# Reading an antibody interface on a Sphingomonas protein

The target was a putative restriction endonuclease domain-containing protein from Sphingomonas.

Target sequence: MTAAGNISQLRQTPVRFSAAEFMELTQHPPIVDWPGKIELVEGEIVRMAPANVRHWNAQRLAFLRLQSVFADLGTGWIVGQEPTVRLAPDTIREPDVAVLCNPDMAATLFDRAALFLAVEVADTSLAIDLGVKRLDYATALVAHYWVIDLNGRCIHVMSDPQSQDYMTRTIVRFGESIAVPGTDGTIVTD

Starting antibody Fv: VH: EVQLVQSGAEVKKPGSSVKVSCKASGGIFRRYDISWVRQAPGQGLEWMGGIILISDATNYAQKFQGRVTITADESTSTAYMELSSLRSEDTAVYYCARGIDYLLGFDSWGQGTLVTVSS VL: NFMLTQPHSVSESPGKTVTISCTRSSGSIRRLYVYWYQQRPGSAPTTVIYRKNERPSGVPDRFSGSIDSSSNSASLTISGLKTEDEADYYCQSVSASDNARVFGGGTKLTVL

Here is the predicted structure of the unmutated complex.
């Protein structure tokens, strides 16, 4: 039977999935029917609560503002919401807003190499977005990572991923201009 | 230098609640991240939850979800941890600690508060 | 959703070197930072290593941390052991899936 030892000493370990296994599982009930985001984090399936109105609107505005900057810059740039992106063999994230550079539009999911800017909106999730997600995006060498901190009314702007973390971190307050990387444009978040 | 000073020991009955305070000094309080870690007698350390004060963002260990509430009062530079529906197995020393790296780790610890739950 | 396994106890003579292991049961030890805490009897913990191998002010350079991806473990190494190093030592990391902070079970270091 199991080689985990006798029953009194049994330790449970979670089932771990690869990105390929995860993508297969998400096509079937009950997972295909779950509301909200579903991510794979170090092989474990994580279900996120649906966004509340405050989060939804901040995400919508961030998307529209970034889309406006990239609209005329050519066919290689795509701005989207909640794309499924493989960051590592056992980690798939759905950033709230993403700027993709030369993505493979025929693929089942996007690859980290196409992810130029990931944007997360933090209402109740700031510790996750600035903690483990920051390290996931940096380890995947995603060039730019933004966290829109709704309660702190600021944007955490991170770049220069090296090794495991971002080496450049600045804070832009709501109402101030943010330079959009790869462009001459700026946006303002309010 | 950050210093964290906690409230004194408490004796509680099962089913009641306890609220432990953690007064911080040596910096700008709103820029602190505060975590709570407990240690039952003769046992190891167990994380309960924490708060990023600049945005009032809380994060709770799943084991304590629904029983623990972490709050802060900027005017007194004090964080609080309240644990409800106490049981005898909640007897422990409760530590506050300043979080680093957005609560990934800790670098300054309070002296601890013994909470004894007995009938 | 993983365990950090430490030896229950280690002992070594003054002046010698000891290494305390911290093995992660699943997922990569390299993915997230590992922190080390020292707790003397009756005292609050203190941090001796944060992140990869960084020491807070006041921690001697004879304390060092390392990561070994092949064994999926972190290690705390204390060289030039002194009797004042007798304490419990805990490693700590983060479970990315539920954002929980996971401590190892602790290692009692005895300096003979």
């Amino acid at each position: 039977m199991t080689a985990a030892g006798n029953i009194s000493q049994l330790r449970q370990t979670p089932v771990r999935f690869s990105a390929a296994e995860f993508m297969e599982l998400t096509q079937h009930p009950p997972i295909v029917d779950w509301p909200g985001k579903i991510e794979l984090v170090e092989g474990e399936i994580v279900r996120m609560a649906p966004a509340n109105v405050r989060h939804w609107n901040a995400q919508r505005l961030a998307f529209l503002r970034l889309q406006s900057v990239f609209a005329d810059l050519g066919t290689g740039w795509i701005v989207g919401q909640e794309p499924t992106v493989r960051l590592a063999p056992d980690t798939i994230r759905e950033p709230d807003v993403a700027v993709l550079c030369n993505p493979d539009m025929a693929a089942t999911l996007f690859d980290r190499a196409a992810l130029f800017l990931a944007v997360e909106v933090a209402d109740t999730s700031l510790a996750i977005d600035l903690g483990v997600k920051r390290l996931d995006y940096a380890t995947a060498l995603v060039a730019h990572y933004w966290v829109i901190d709704l309660n702190g009314r600021c944007i955490h702007v991170m770049s220069d991923p090296q090794s495991q973390d971002y080496m450049t971190r600045t804070i832009v307050r709501f109402g101030e201009s943010i330079a959009v990387p790869g462009t001459d444009g700026t946006i303002v978040t309010d | 230098e950050v210093q964290l000073v906690q409230s004194g020991a408490e004796v509680k009955k099962p089913g009641s609640s306890v609220k432990v305070s953690c007064k911080a000094s040596g910096g700008i309080f709103r820029r602190y991240d505060i975590s709570w870690v407990r240690q039952a007698p003769g046992q190891g350390l167990e994380w309960m939850g924490g708060i990023i004060l600049i945005s009032d963002a809380t994060n709770y260990a799943q084991k304590f979800q629904g029983r623990v509430t972490i709050t802060a009062d900027e005017s007194t530079s004090t964080a609080y941890m309240e644990l409800s529906s106490l049981r005898s197995e909640d007897t422990a020393v409760y530590y506050c600690a300043r979080g680093i790296d957005y609560l990934l780790g800790f670098d300054s610890w309070g002296q601890g508060t013994l909470v004894t739950v007995s009938s | 959703n993983f365990m950090l396994t430490q030896p229950h106890s280690v002992s070594e003579s003054p002046g010698k070197t000891v290494t305390i292991s911290c093995t992660r049961s699943s997922g990569s030890i390299r993915r997230l930072y590992v922190y080390w805490y020292q707790q003397r009897p009756g005292s609050a913990p203190t941090t001796v290593i944060y992140r990869k191998n960084e020491r807070p002010s006041g921690v001697p350079d004879r304390f060092s941390g390392s990561i070994d991806s092949s064994s999926n473990s972190a290690s705390l190494t204390i060289s030039g052991l002194k009797t004042e190093d007798e304490a419990d030592y805990y490693c700590q990391s983060v479970s990315a899936s539920d954002n929980a902070r996971v401590f190892g079970g602790g290692t009692k270091l005895t300096v003979l």

Every structure and binding effect described here was predicted by computer, and none was measured.

## The CDR3 loops and CDR-L1

The first variant paired H:L104V in CDR-H3 with L:S26D in CDR-L1 (H: and L: mark the heavy and light chains, each numbered sequentially; target residues have no prefix). The leucine had rested against G131, and the serine had hydrogen-bonded to R16. Together, the substitutions were a large setback for predicted binding and were dropped. No reliable binding pose emerged, and neither could be blamed alone.

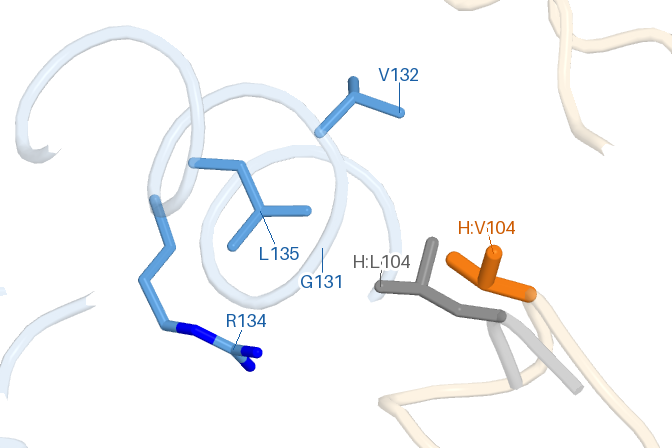
H:L104V laid onto the earlier design's pose, with the old side chain gray, the new one orange, and target residues G131, V132, R134 and L135 blue. Only one of the repeated predictions is pictured each time, with dashes for its possible hydrogen bonds; some don't hold up in repeat predictions, and the text doesn't count them.

L:S97I, in CDR-L3, replaced a serine that touched V41 and hydrogen-bonded to E44. It was expected to strengthen the complex and was kept. Isoleucine stayed against both residues and reached V46. Covering two strand valines with a greasy side chain probably outweighed the loss of that hydrogen bond and of polar contacts elsewhere, to R16 and D90.

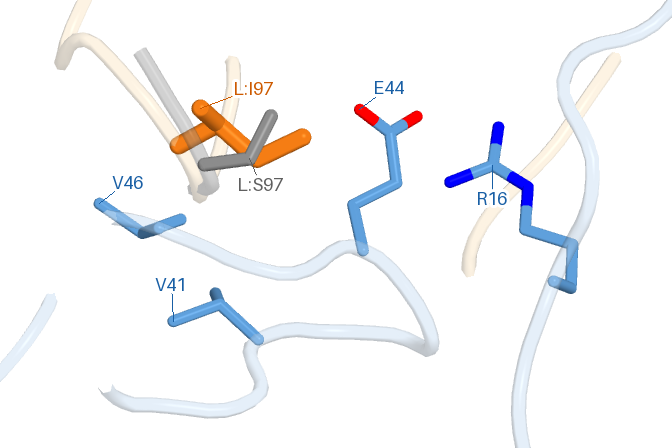
L:S97I beside target residues R16, V41, E44 and V46.

L:R30G removed a CDR-L1 arginine that had a backbone hydrogen bond with Q164. Under this substitution, modelled binding was essentially unaffected, so arginine stayed. Glycine only grazed Q164, while L:N99 gained a hydrogen bond to the V132 backbone. The long side chain apparently added little here.

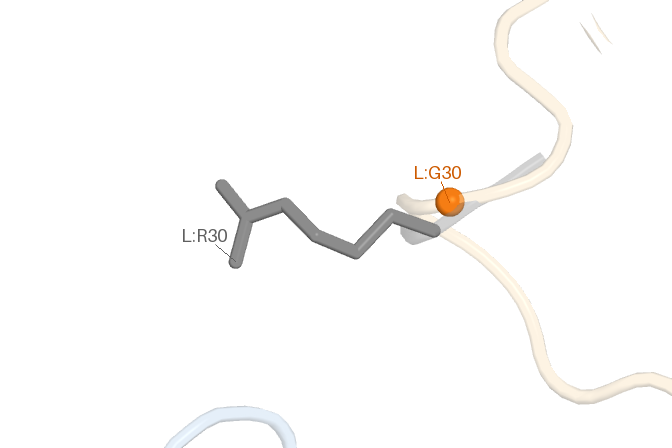
L:R30G, with no target residue near enough to draw.

H:L104I changed a leucine that by now lay against both G131 and L135 on a target helix. Placed in the best design so far, it seemed favorable to predicted binding and was carried forward. Isoleucine kept both partners, L:N99 gained the bond to V132, and L:Y33 lost touch with Q164. Its shape may fit better over the small G131, though the contacts did not settle this.

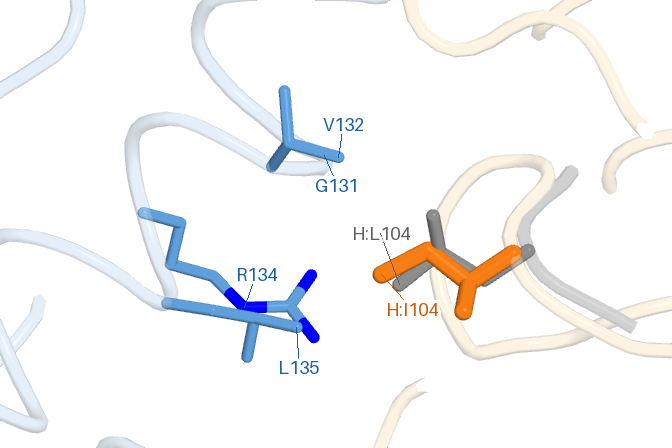
H:L104I against target residues G131, V132, R134 and L135.

## CDR-H2 and the target's helical surface

H:S55Y replaced a CDR-H2 serine hydrogen-bonded to D149. In the predictions, this variant fell far short of the best design so far and was discarded. It could not be placed on the target with confidence, perhaps because a site suited to a small hydroxyl had no room for a ring.

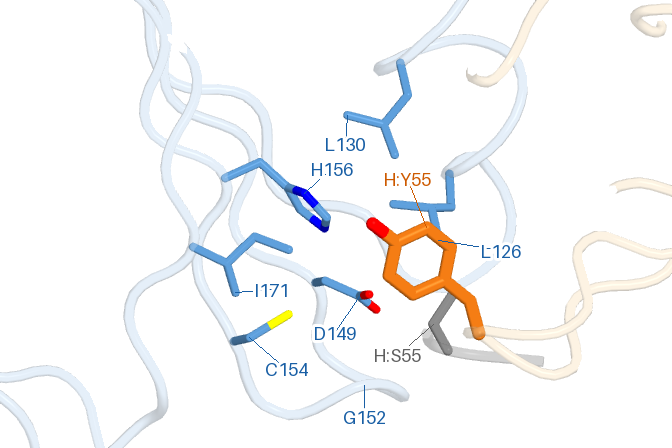
H:S55Y among target residues including L126, D149, G152 and H156.

L:N99L altered a CDR-L3 asparagine that touched I128 and hydrogen-bonded to the backbone of A127 and V132. It was predicted to be detrimental to binding and was not kept. Leucine made nonpolar contact with the same residues, and L:V94 lost its hold on V132. The amide's hydrogen bonds were probably worth more than the added hydrophobic surface.

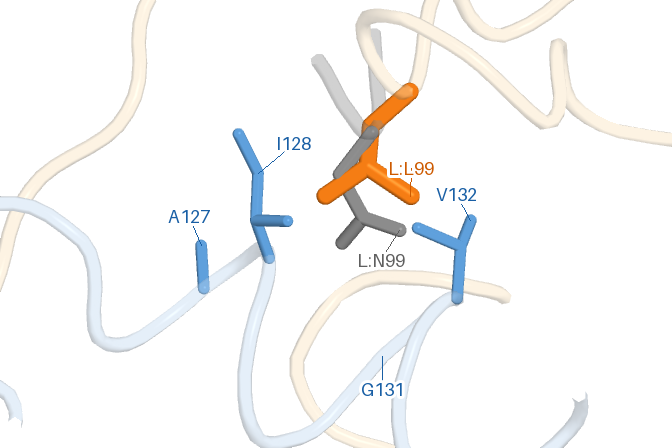
L:N99L next to target residues A127, I128, G131 and V132.

H:Y102N took away a CDR-H3 ring that leaned on L130. Introduced into this binder, it was a major setback for computed binding, and tyrosine remained. The variant had no dependable pose. A polar amide may be a poor neighbor for that leucine.

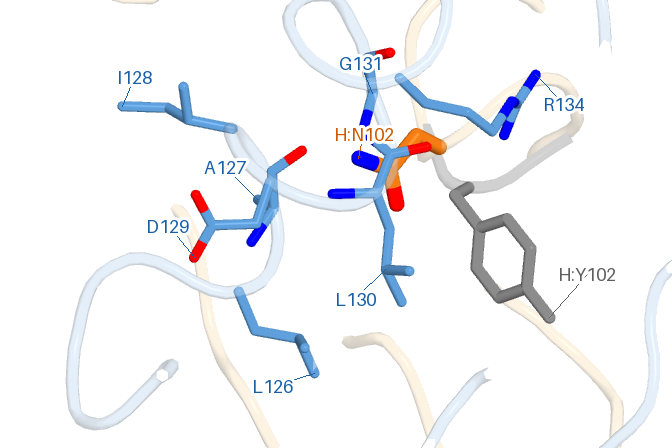
H:Y102N laid onto the earlier design's pose, near target residues including A127, L130, G131 and R134.

## Around the target's charged residues

L:S28N changed a CDR-L1 serine that had a backbone hydrogen bond with E42. It was expected to leave the complex about as stable and was not adopted. The bond persisted, presumably because it did not depend on the side chain.

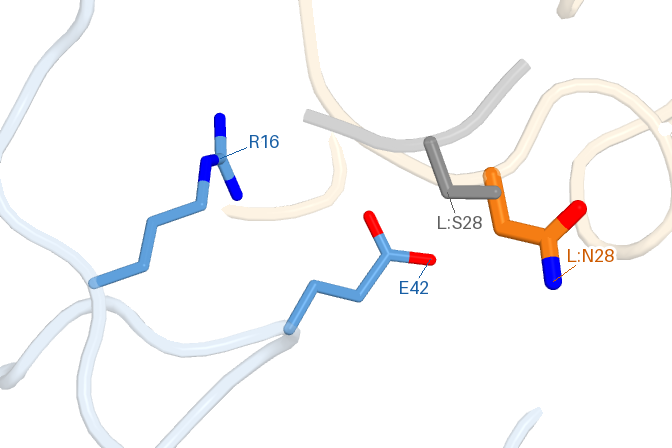
L:S28N with target residues R16 and E42.

The next variant combined H:D101Q and L:A96Y. The CDR-H3 aspartate had formed a salt bridge with R169 while sitting near the like-charged D165, and the CDR-L3 alanine had touched E42. With both substitutions, predicted binding was far worse, and both were dropped. No trustworthy pose remained. The lost charge, the added bulk or both could have been responsible.

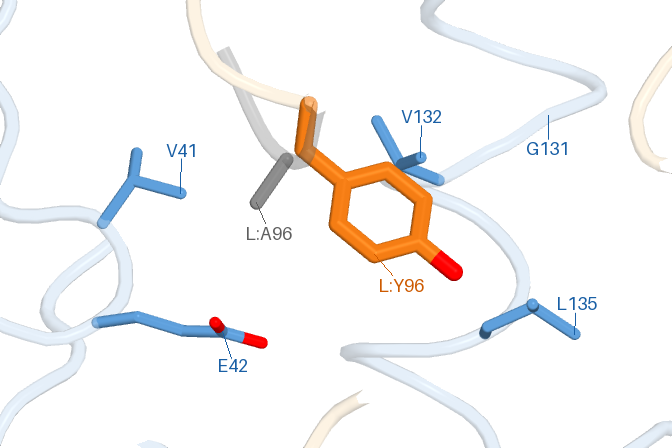
L:A96Y laid onto the earlier design's pose, near target residues V41, E42, G131, V132 and L135.

H:S55N put an amide in place of the serine hydroxyl at the D149 hydrogen bond. It appeared strongly unfavorable to modelled binding, so serine stayed. Again the pose was uncertain. Since asparagine and tyrosine can both donate hydrogen bonds, serine's small size and short reach probably mattered.

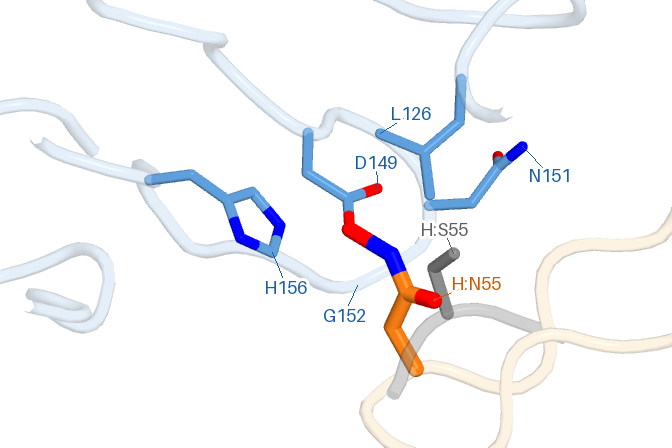
H:S55N near target residues L126, D149, N151, G152 and H156.

## CDR-H3 and the surrounding loops

H:Y102K swapped the ring lying on L130 for a lysine. This variant was computed to underperform the best design so far by a wide margin and was set aside. It gave no convincing pose. A positive charge would plausibly suit neither L130 nor the nearby R134 and R169.

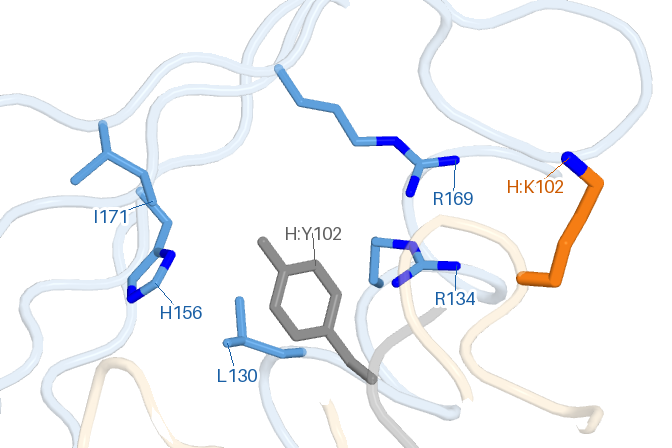
H:Y102K laid onto the earlier design's pose, near target residues including L130, R134 and R169.

H:I54Y, H:Y102G, L:R30G and L:K52N came together. Beforehand, H:I54 in CDR-H2 had skimmed D149, G152, C154, H156 and I171, and H:Y102 had rested on L130. L:R30 no longer had a steady partner, and L:K52 in CDR-L2 only brushed S163. The set was predicted to benefit binding, and all four were kept.

H:Y54 lightly touched D149 and G152, H:G102 grazed the helix around L130, and L:N52 just reached Q164. L:G30 made a backbone hydrogen bond with Q164, L:Y33 regained contact there, and L:R31 met T139, although hydrogen bonds from L:S28 to E42 and L:N99 to A127 disappeared. No single substitution could take the credit. Glycine may have been tolerated at H:102 because, unlike asparagine or lysine, it put no polar side chain beside L130.

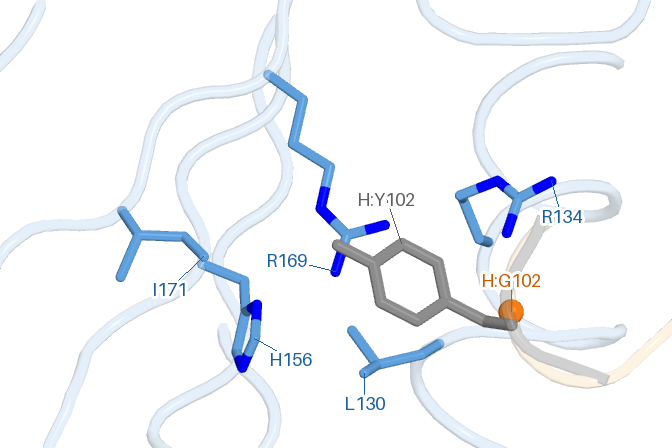
H:Y102G with target residues L130, R134, H156, R169 and I171.

H:G102Y then reversed that loosely contacting glycine, alongside L:R101L at a CDR-L3 position with no consistent target contact. The pair was an improvement for predicted binding and was carried forward. Tyrosine settled back on L130, while L:L101 also found no steady partner. H:Y54 reached I171 and H:D101 gained a salt bridge with R134, though it also neared D165, and H:I104 lost L135. The restored ring is a tempting explanation, but the leucine could have helped indirectly.

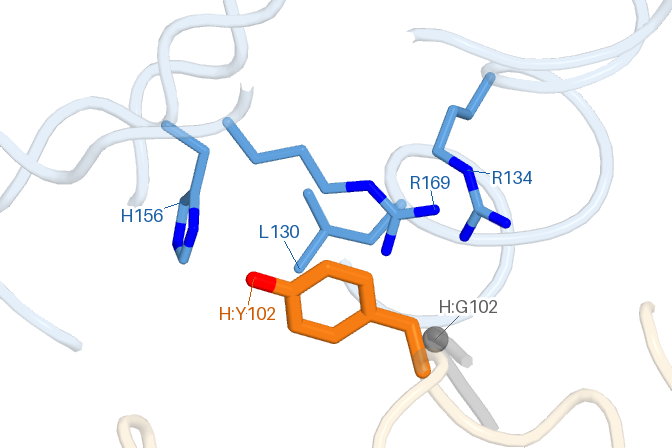
H:G102Y beside target residues L130, R134, H156 and R169.

## The light-chain loops and the edge of CDR-H2

L:V94F enlarged a CDR-L3 valine nestled against V132. It was expected to weaken the complex greatly and was rejected. Phenylalanine made no lasting target contact. L:A96 shifted from E42 to V132 and L:R24 gained a salt bridge with E42, but H:N59 lost A127 and L:R31 lost T139. The ring was probably too large and disturbed the wider fit.

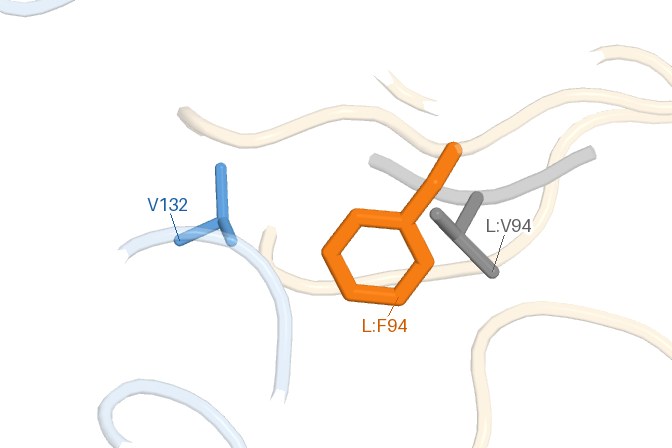
L:V94F with target residue V132.

H:Y54E replaced a tyrosine that lay across C154 and I171 and hydrogen-bonded to R173. Computed binding was about the same, and tyrosine stayed. Glutamate formed a salt bridge with R173, which seemingly made up for the lost packing.

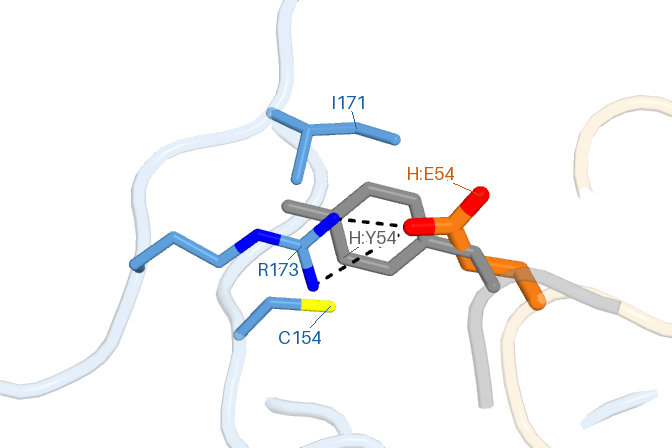
H:Y54E near target residues C154, I171 and R173.

L:G30R restored arginine where glycine had a backbone hydrogen bond with Q164. In the best design so far, it appeared unfavorable to predicted binding, so glycine was retained. Arginine scarcely reached Q164, though L:R31 gained packing against E42. Because the opposite swap had been neutral earlier, glycine's advantage probably depended on a setting in which it could make that bond.

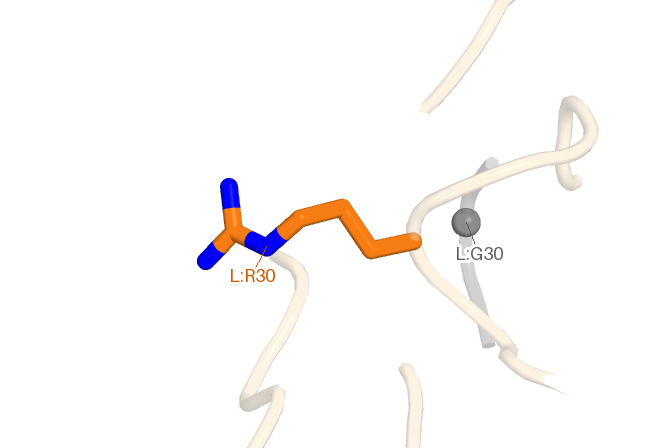
L:G30R, with no target residue close enough to show.

L:A96G removed the methyl group from the alanine touching E42. The variant was predicted to perform like the best design so far and was not adopted. Glycine made only glancing contact with V41, R93 and V132, suggesting that the methyl had contributed little.

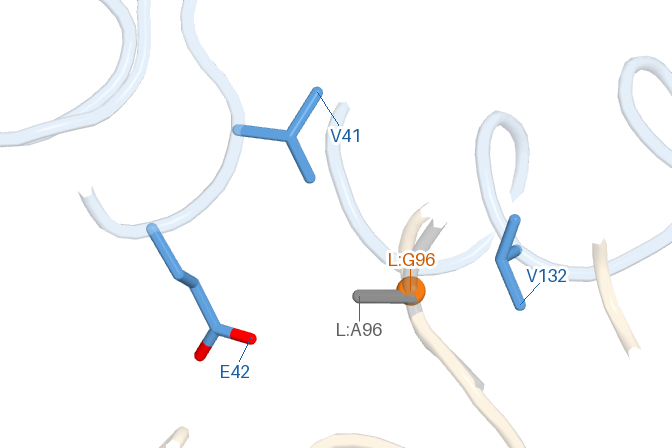
L:A96G near target residues V41, E42 and V132.

## The whole interface

The best design overall came from the variant pairing H:G102Y with L:R101L. It differed from the start by H:I54Y, H:L104I, L:R30G, L:K52N, L:S97I and L:R101L. Its predicted binding was far better, and its interface was modelled with confidence.

Final sequence: VH: EVQLVQSGAEVKKPGSSVKVSCKASGGIFRRYDISWVRQAPGQGLEWMGGIILYSDATNYAQKFQGRVTITADESTSTAYMELSSLRSEDTAVYYCARGIDYLIGFDSWGQGTLVTVSS VL: NFMLTQPHSVSESPGKTVTISCTRSSGSIGRLYVYWYQQRPGSAPTTVIYRNNERPSGVPDRFSGSIDSSSNSASLTISGLKTEDEADYYCQSVSAIDNALVFGGGTKLTVL

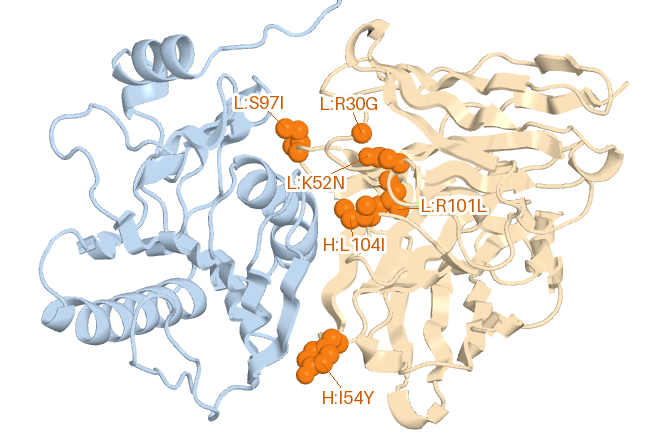
The final complex, with the target pale blue, the binder pale orange, and side chains that differ from the start as orange spheres.

The predictions favored hydrophobic side chains over the target's nonpolar patches: isoleucine at L:97 for V41 and V46, isoleucine at H:104 over G131, and a compact valine at L:94 against V132. Tyrosine suited H:102 beside L130, although glycine was tolerated in one combination. They also favored small, well-placed polar groups, with serine at H:55 for D149 and asparagine at L:99 for the target's backbone, plus glycine at L:30 in the final setting. H:D101 paired with R134 and R169 but was never tested alone. H:54 accepted tyrosine or glutamate, and L:96 alanine or glycine.

The predictions argued against larger residues at H:55, an aromatic ring at L:94, asparagine or lysine at H:102, and trading the hydrogen bonds of L:N99 for hydrophobic contact.